# Editing a minibinder against an SCP domain-containing protein

The target is an SCP domain-containing protein from Myxococcota.

Target sequence: MKTMRWWFVAVLLGTAACGDADAGMDGCSDPELEVCQVFALVNEERAAAGLPAYTWNRELGISAQLHADDMVDQSYFSHTSLDGRTFDQRMRDAGYDGGPRGENIALGQRSAEQVMGDWMDSDGHRRNILSSNSNEIGVGFLDNRWVQNFGFADRSGE

Starting minibinder: MIKIKLGEFNKKEAKEFIEQIKKDIPGDVDVFIRDIETGKKYKAEDLKFEEDDEEKKYTINIVI

Backbone model:
């Protein structure tokens, strides 16, 4: 009899609430990851403002992470990639099927708390975080580059 | 593209880097300065660099 299997099956069955297409990526749930800490802080700010939470989107996460990686690997800091792509093209290239809405980037902050505080203390960046025109987010982080990609999609029939 | 400098800045280095950032990055940019010892945060335009504490060290962070 597989008593260890029952124990692990109960843990896996606890993921029934994560039975959506992204059950293992149901948001960003690892509290040790900086991108997940940013995602949680974004939704704390939205809740404090009386706004619905953003939903993590896998493709926006890929887009944001690839841009963070590229800025580190090629030693630059810009919304425009060295190949000329803007955030909306990067999001489409990552497979995002919603409407692109915005991008925040940051350089040098050493924690999710620092970068969120700086974005919230900057009018344009705060507007993206508190937007009523977005409902999806992805976050990327490498070294000292932070990226948020914002989008909108109606997922209600899914 | 700006030359990227990270780490600790003294007062003179911070002033020079902030001026470079504002000159070289078009459009809206916000620069935040943190006193390493106290953790206190300032926007760059709010910090007076003529204080007598010449041994202070800062970090400088950018959002765009």
């Amino acid at each position: 009899m597989k008593t260890m299997r029952w124990w692990f099956v109960a843990v896996l069955l606890g993921t029934a609430a994560c039975g959506d297409a992204d059950a293992g990526m149901d948001g960003c749930s690892d509290p040790e990851l900086e991108v997940c800490q940013v995602f949680a802080l974004v939704n704390e700010e939205r809740a404090a403002a009386g706004l619905p939470a953003y939903t993590w989107n896998r493709e926006l996460g890929i887009s944001a992470q690839l841009h963070a990686d590229d800025m580190v690997d090629q030693s630059y800091f810009s919304h425009t990639s060295l190949d000329g792509r803007t955030f909306d093209q990067r999001m489409r290239d990552a497979g995002y099927d919603g409407g692109p809405r915005g991008e925040n980037i940051a350089l040098g902050q050493r924690s999710a708390e620092q970068v969120m505080g700086d974005w919230m203390d900057s009018d344009g960046h705060r507007r993206n975080i508190l937007s009523s025109n977005s409902n999806e987010i992805g976050v990327g982080f490498l070294d000292n580059r932070w990226v948020q990609n914002f989008g909108f999609a109606d997922r209600s029939g899914e | 593209m700006i030359k990227i400098k990270l780490g600790e800045f003294n007062k003179k280095e911070a002033k020079e880097f902030i001026e470079q950032i504002k000159k070289d990055i078009p459009g809206d940019v916000d620069v935040f300065i943190r006193d390493i010892e106290t953790g206190k945060k300032y926007k760059a335009e709010d910090l007076k660099f003529e204080e007598d504490d010449e041994e202070k060290k800062y970090t400088i962070n950018i959002v765009i």

All structures and binding effects described here come from computational prediction, not from experiments.

1. After Y to F at position 58 and T to F at 59, the binder is predicted to show a large loss in affinity relative to the starting design. In the binder's third strand, Y58 had no stable target contact and T59 only grazed target R110. The mutant has no reliable bound pose, which such sparse contacts do not explain. The starting sequence remains the working design.

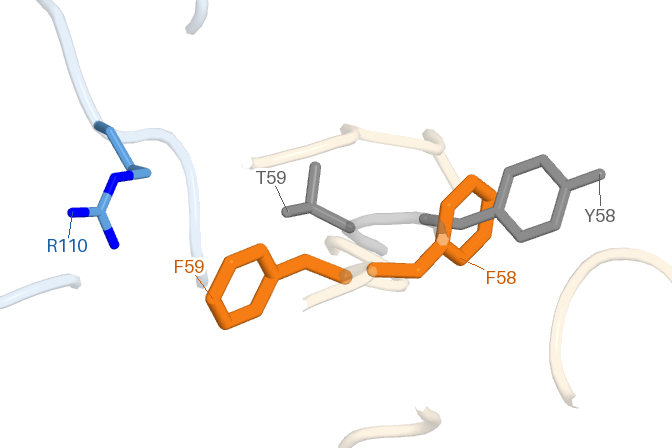
The edits at 58 and 59 beside target R110, with old side chains gray, new ones orange and target residues blue. Here and below, any dashes link polar atoms that lie close in one sampled model; the discussion ignores those that don't recur across predictions.

2. This mutant combines the same two edits with N to E at 61 and I to V at 62, and predicted binding increases. F58 stays off the interface, while F59 packs against target R110. E61 trades asparagine's contacts with target G108 for packing on D118, despite their like charges, and keeps Q109. V62 gives up packing on target L107 but retains its backbone pairing with it, still touches F77, and adds a backbone hydrogen bond to Q109. Binder I25 reaches target F77, while binder R34 and K43 lose a salt bridge and a hydrogen bond, respectively. Given the first mutant, the rescue evidently comes from 61, 62 or both. All four edits enter the working design.

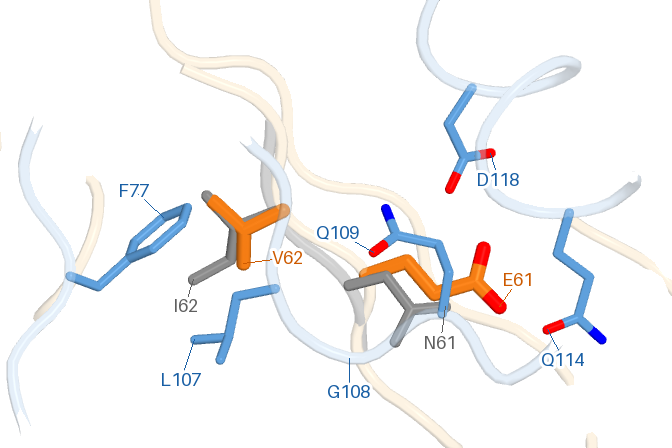
I to V at 62 and N to E at 61, with target F77, L107, Q109 and D118.

3. With G to W at position 7, computed binding goes down sharply. The loop glycine only brushed target R110, and tryptophan finds no lasting contact. The pose shifts, and binder I4 leaves target Y76. The loop may need glycine's flexibility or lack room for an indole, so G7 stays.

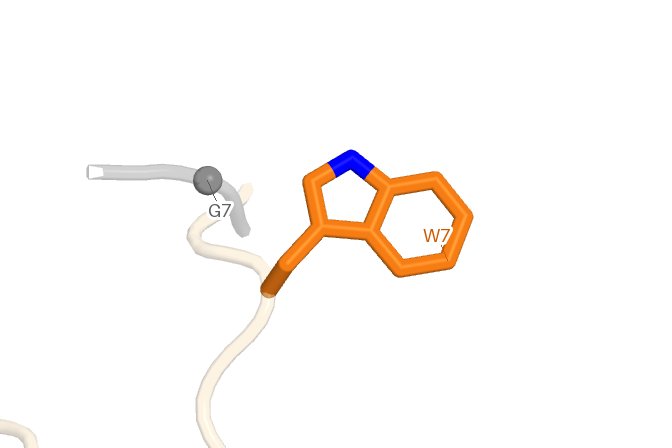
G to W at 7, with the old binder laid onto the new pose.

4. The binder with L to G at 6 and V to I at 62 is expected to bind less avidly than the working design. Loop residue L6 packed against target L107 and N144, and glycine has no side chain to do so. I62 regains packing on target L107, but binder I25 loses target F77. Lost hydrophobic cover is a plausible cause, although the edits cannot be separated. Neither is kept.

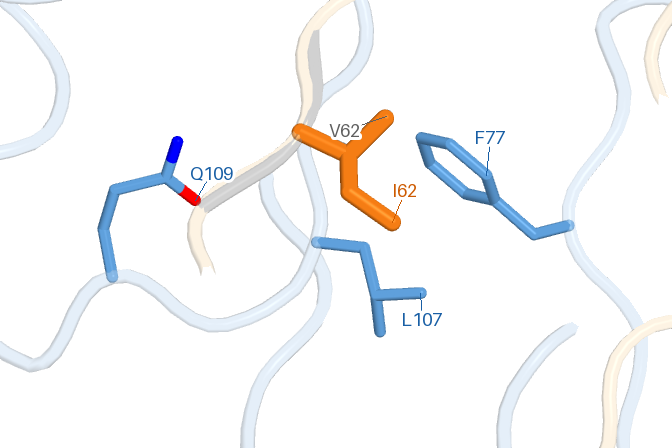
V to I at 62, with target F77, L107 and Q109.

5. The modelled outcome of F to D at 59 is no real change in binding. Aspartate still packs on target R110 and adds a salt bridge, as suits an acid beside arginine. Meanwhile, binder I4 loses target Y76 and binder L6 loses target L107, perhaps cancelling the benefit. The working design keeps F59.

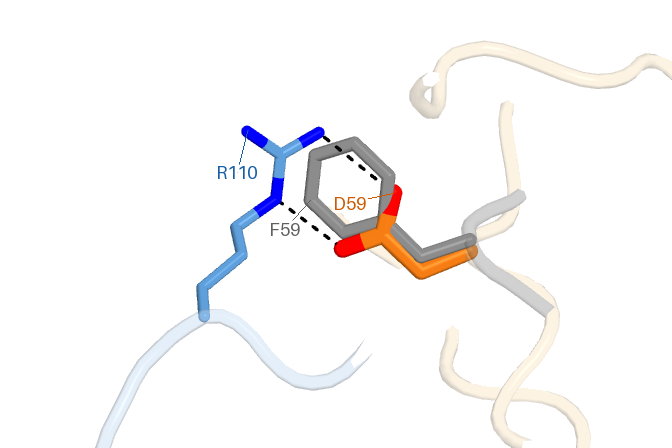
F to D at 59, beside target R110.

6. Put simply, F to K at 32 with I to M at 64 is predicted to make the binder stick less tightly. F32, in the first strand, lay against target D118 and D121. Lysine might seem to suit those acids, yet it hardly reaches D118, and binder D30 loses its packing on target S122. M64 preserves isoleucine's contacts, so I suspect the missing ring at 32, though this pair cannot prove it. Both edits are dropped.

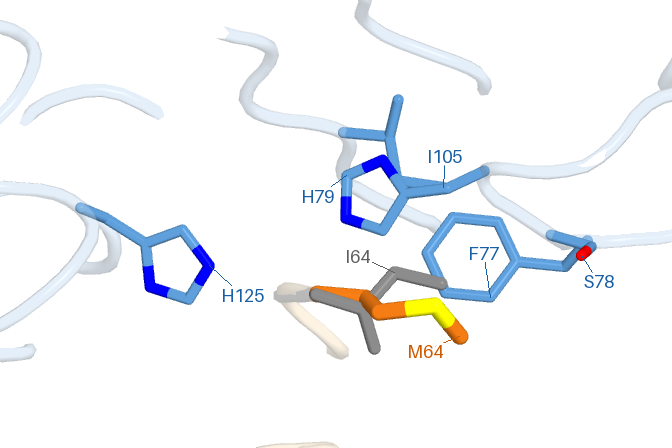
I to M at 64, with target F77, S78, H79, I105 and H125.

7. After E to D at 37, F to T at 59, E to V at 61 and V to I at 62, the model shows a large loss in affinity. Loop residue E37 had no stable target contact, whereas the other three form the strand lying along target L107, Q109 and R110. With no trustworthy pose for the mutant, the damage cannot be assigned to one edit. The working design stands.

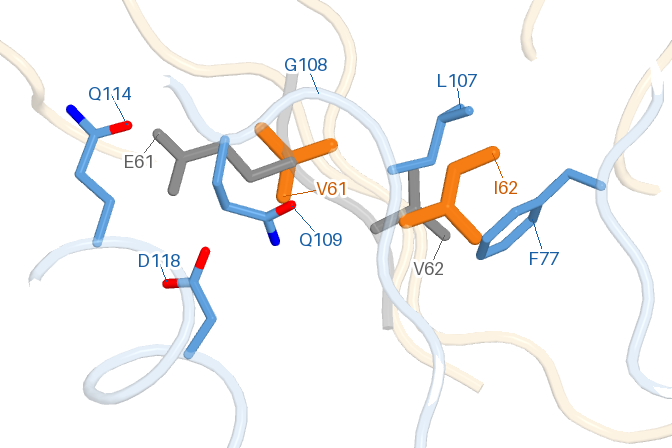
V to I at 62 and E to V at 61, with target F77, L107, Q109 and D118.

8. For I to Y at 64, the predicted change in binding is an increase. Like isoleucine, this C-terminal tyrosine packs against target F77, S78, H79 and I105, and its backbone hydrogen-bonds to H79, H125 and the backbone of I105. A ring may fit well among these partly aromatic neighbours, but the unchanged contacts do not explain the gain. Y64 joins the working design.

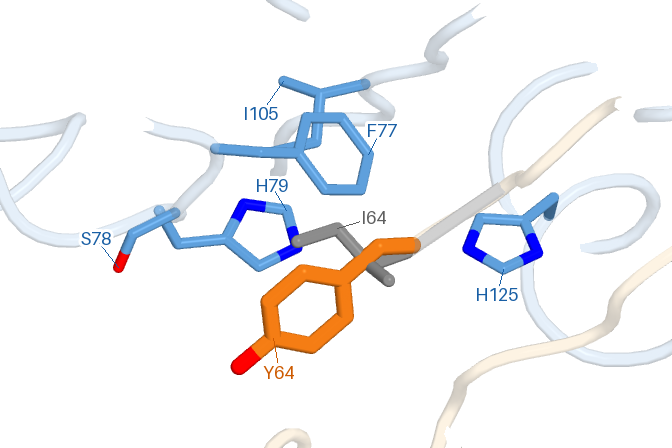
I to Y at 64, with target F77, S78, H79, I105 and H125.

9. With E to N at 61 and Y to I at 64, computed binding drops steeply. No dependable pose remains to show what replaces E61's packing on target Q109 or Y64's contacts around target H79. This sequence differs from the well-posed second mutant only at 61, so glutamate appears important in this background, even though the starting design tolerated asparagine. Neither edit is retained.

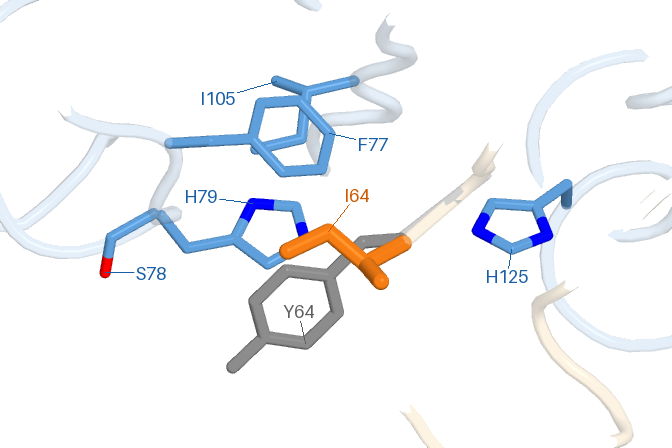
Y to I at 64, with target F77, H79, I105 and H125.

10. The binder with L to Y at 47 and Y to I at 64 is expected to bind more avidly than the working design. Loop position 47 has no stable target contact with either residue, and I64 makes the same contacts as tyrosine. Binder I4 gains packing on target S75. Only Y47 distinguishes this sequence from the second mutant, which it now surpasses, so it presumably helps indirectly, perhaps through the binder's own fold. The working design takes both edits.

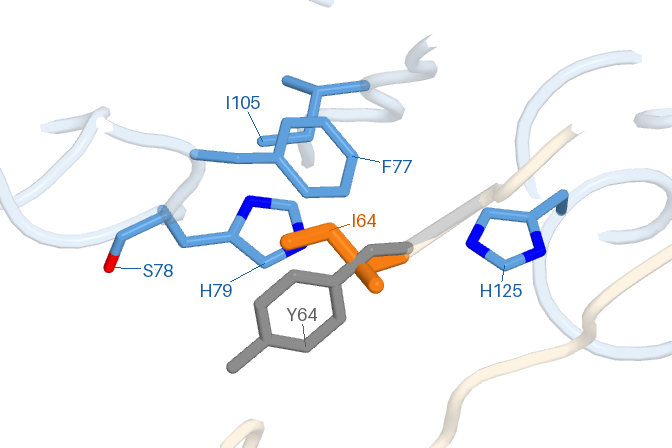
Y to I at 64, among target F77, S78, H79, I105 and H125.

11. The modelled outcome of I to L at 4 with V to I at 62 is a large loss of binding. In the N-terminal loop, L4 keeps target Y76 and L107 but exchanges S75 for F77. I62 adds packing on target L107 and also touches F77. Both side chains now address the same hydrophobic patch and may crowd it, although the contacts alone do not account for so large a drop. I4 and V62 stay.

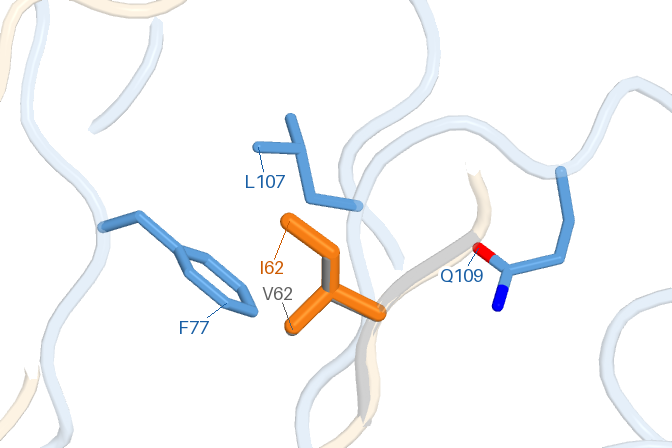
V to I at 62, with target F77, L107 and Q109.

12. Together, I to V at 4, F to L at 32, K to F at 41 and F to L at 59 are predicted to make the binder stick far less tightly. The edits shrink side chains that packed on target Y76, D118 and R110. They also remove the salt bridges from K41, in the second strand, to target D118 and D121. The model finds no credible pose, and any of these changes could contribute. None is carried forward.

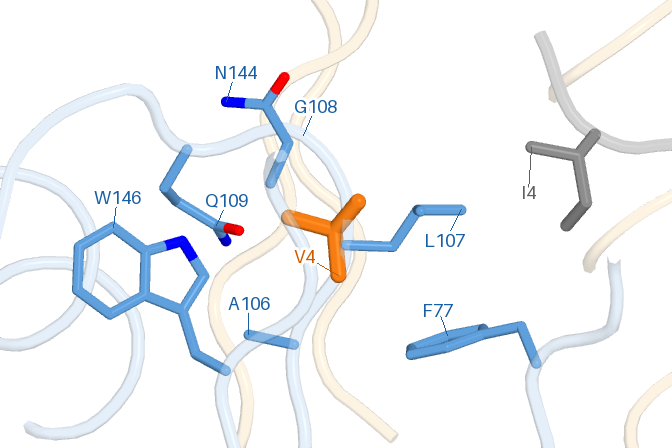
I to V at 4, laid onto the earlier pose, near target F77, L107 and N144.

13. After F to T at 59 and V to I at 62, the binder shows a loss in predicted affinity. T59 still packs on target R110, and I62 adds L107. Binder R34 recovers its salt bridge to target D118, and binder K41 gains a hydrogen bond to the backbone of target G117, but binder I25 loses target F77. That contact also vanished in the fourth mutant, suggesting that the extra methyl at 62 can disturb nearby packing. The working design is unchanged.

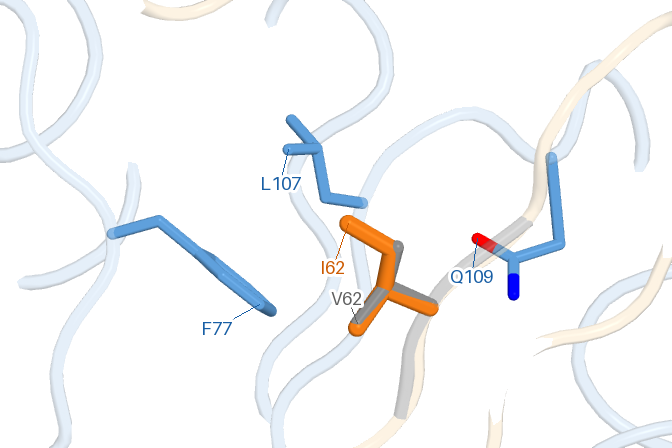
V to I at 62, beside target F77, L107 and Q109.

14. For L to F at 6, K to Y at 43, F to W at 59 and E to S at 61, the computed change in binding is a large decrease. Larger aromatics replace side chains that packed on target L107 and R110 or just skimmed D121, and serine replaces the glutamate against target Q109. Without a reliable pose, added bulk cannot be distinguished from loss of the acid. All four edits are discarded.

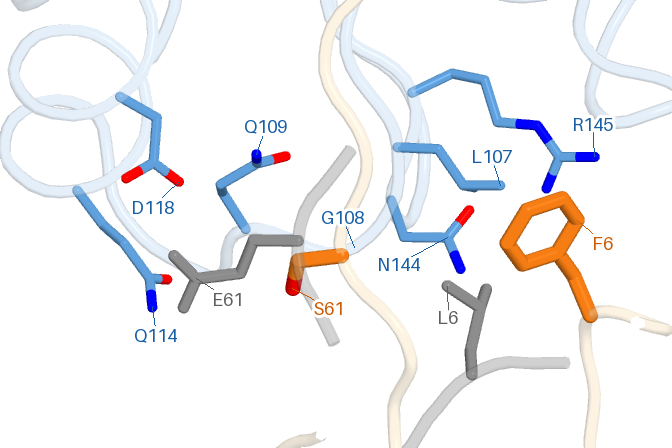
E to S at 61 and L to F at 6, with target L107, Q109, D118 and N144.

15. With K to N at 41 and F to W at 59, predicted binding goes down greatly. Neutral N41 offers a hydrogen bond to target D118 in place of lysine's salt bridges to D118 and D121. W59 still packs on target R110, while binder I4 loses target S75. Lost charge pairing is the likelier cause, but tryptophan may share responsibility. Neither edit is kept.

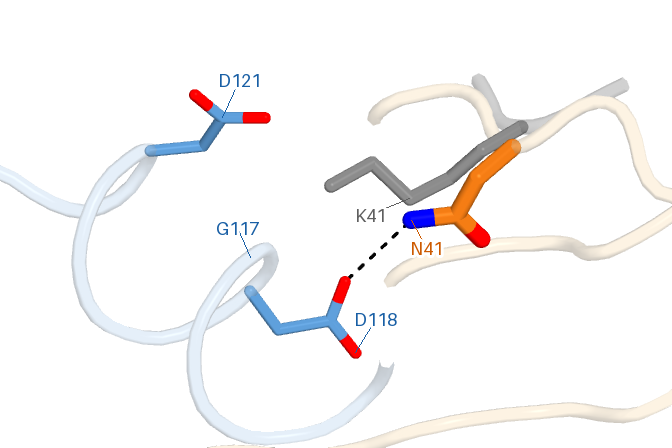
K to N at 41, with target G117, D118 and D121.

16. The binder with E to S at 61 is expected to bind far less avidly than the working design. Serine packs on target G108 and Q109 and removes the like charge beside D118, while binder I4 loses target S75. Relieving an apparent repulsion therefore does not pay, and the contacts do not show why. Glutamate's length or charge may help position the strand, which would also fit the ninth mutant. E61 stays.

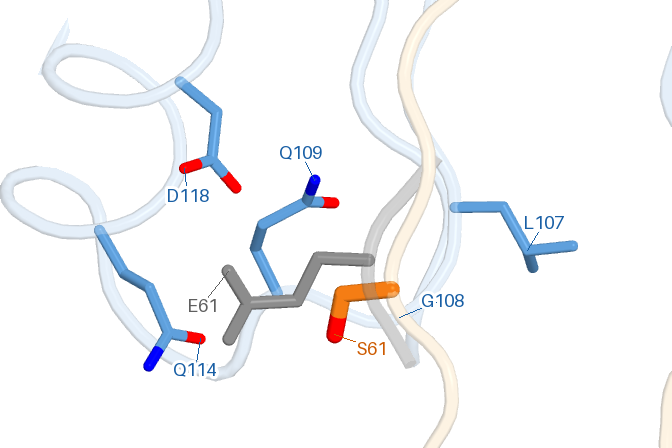
E to S at 61, with target G108, Q109 and D118.

The best design overall is the tenth mutant, carrying Y47, F58, F59, E61 and V62. It has a confidently modelled interface and is predicted to bind far better than the start.

Final sequence: MIKIKLGEFNKKEAKEFIEQIKKDIPGDVDVFIRDIETGKKYKAEDYKFEEDDEEKKFFIEVVI

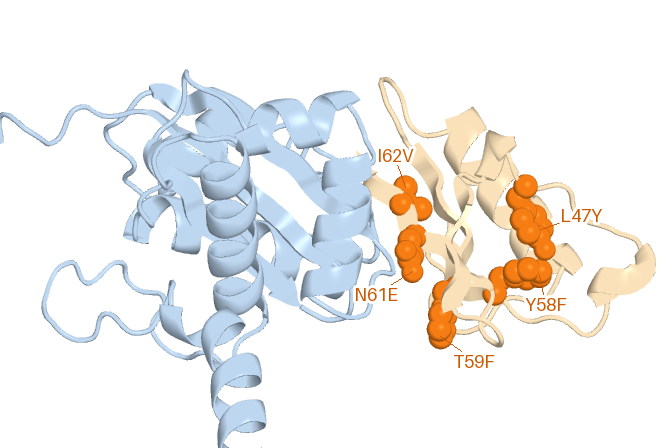
The final complex, with the target pale blue, the binder pale orange and side chains that differ from the start as orange spheres.

The predictions favor a binder whose C-terminal strand pairs with the backbone of target I105 and L107, with V63 against target D118, W119 and H125. Along that strand they prefer glutamate at 61 to asparagine or serine. Valine is the safer choice at 62, although isoleucine was never tested alone. Position 64 accepts isoleucine or tyrosine, and 59 accepts phenylalanine or aspartate against target R110.

On one flank, the models favor keeping aliphatic I4, L6 and I25 over the target patch formed by Y76, F77 and L107. On the other, they favor aromatic F32 and positively charged K41 against target D118 and D121, though the evidence for both flanks comes from combined edits. Y47 appears to help from outside the interface. The changes to avoid are tryptophan in place of G7, loss of packing at 6 or 32, neutralizing K41, and replacing E61 merely because it sits near another acid.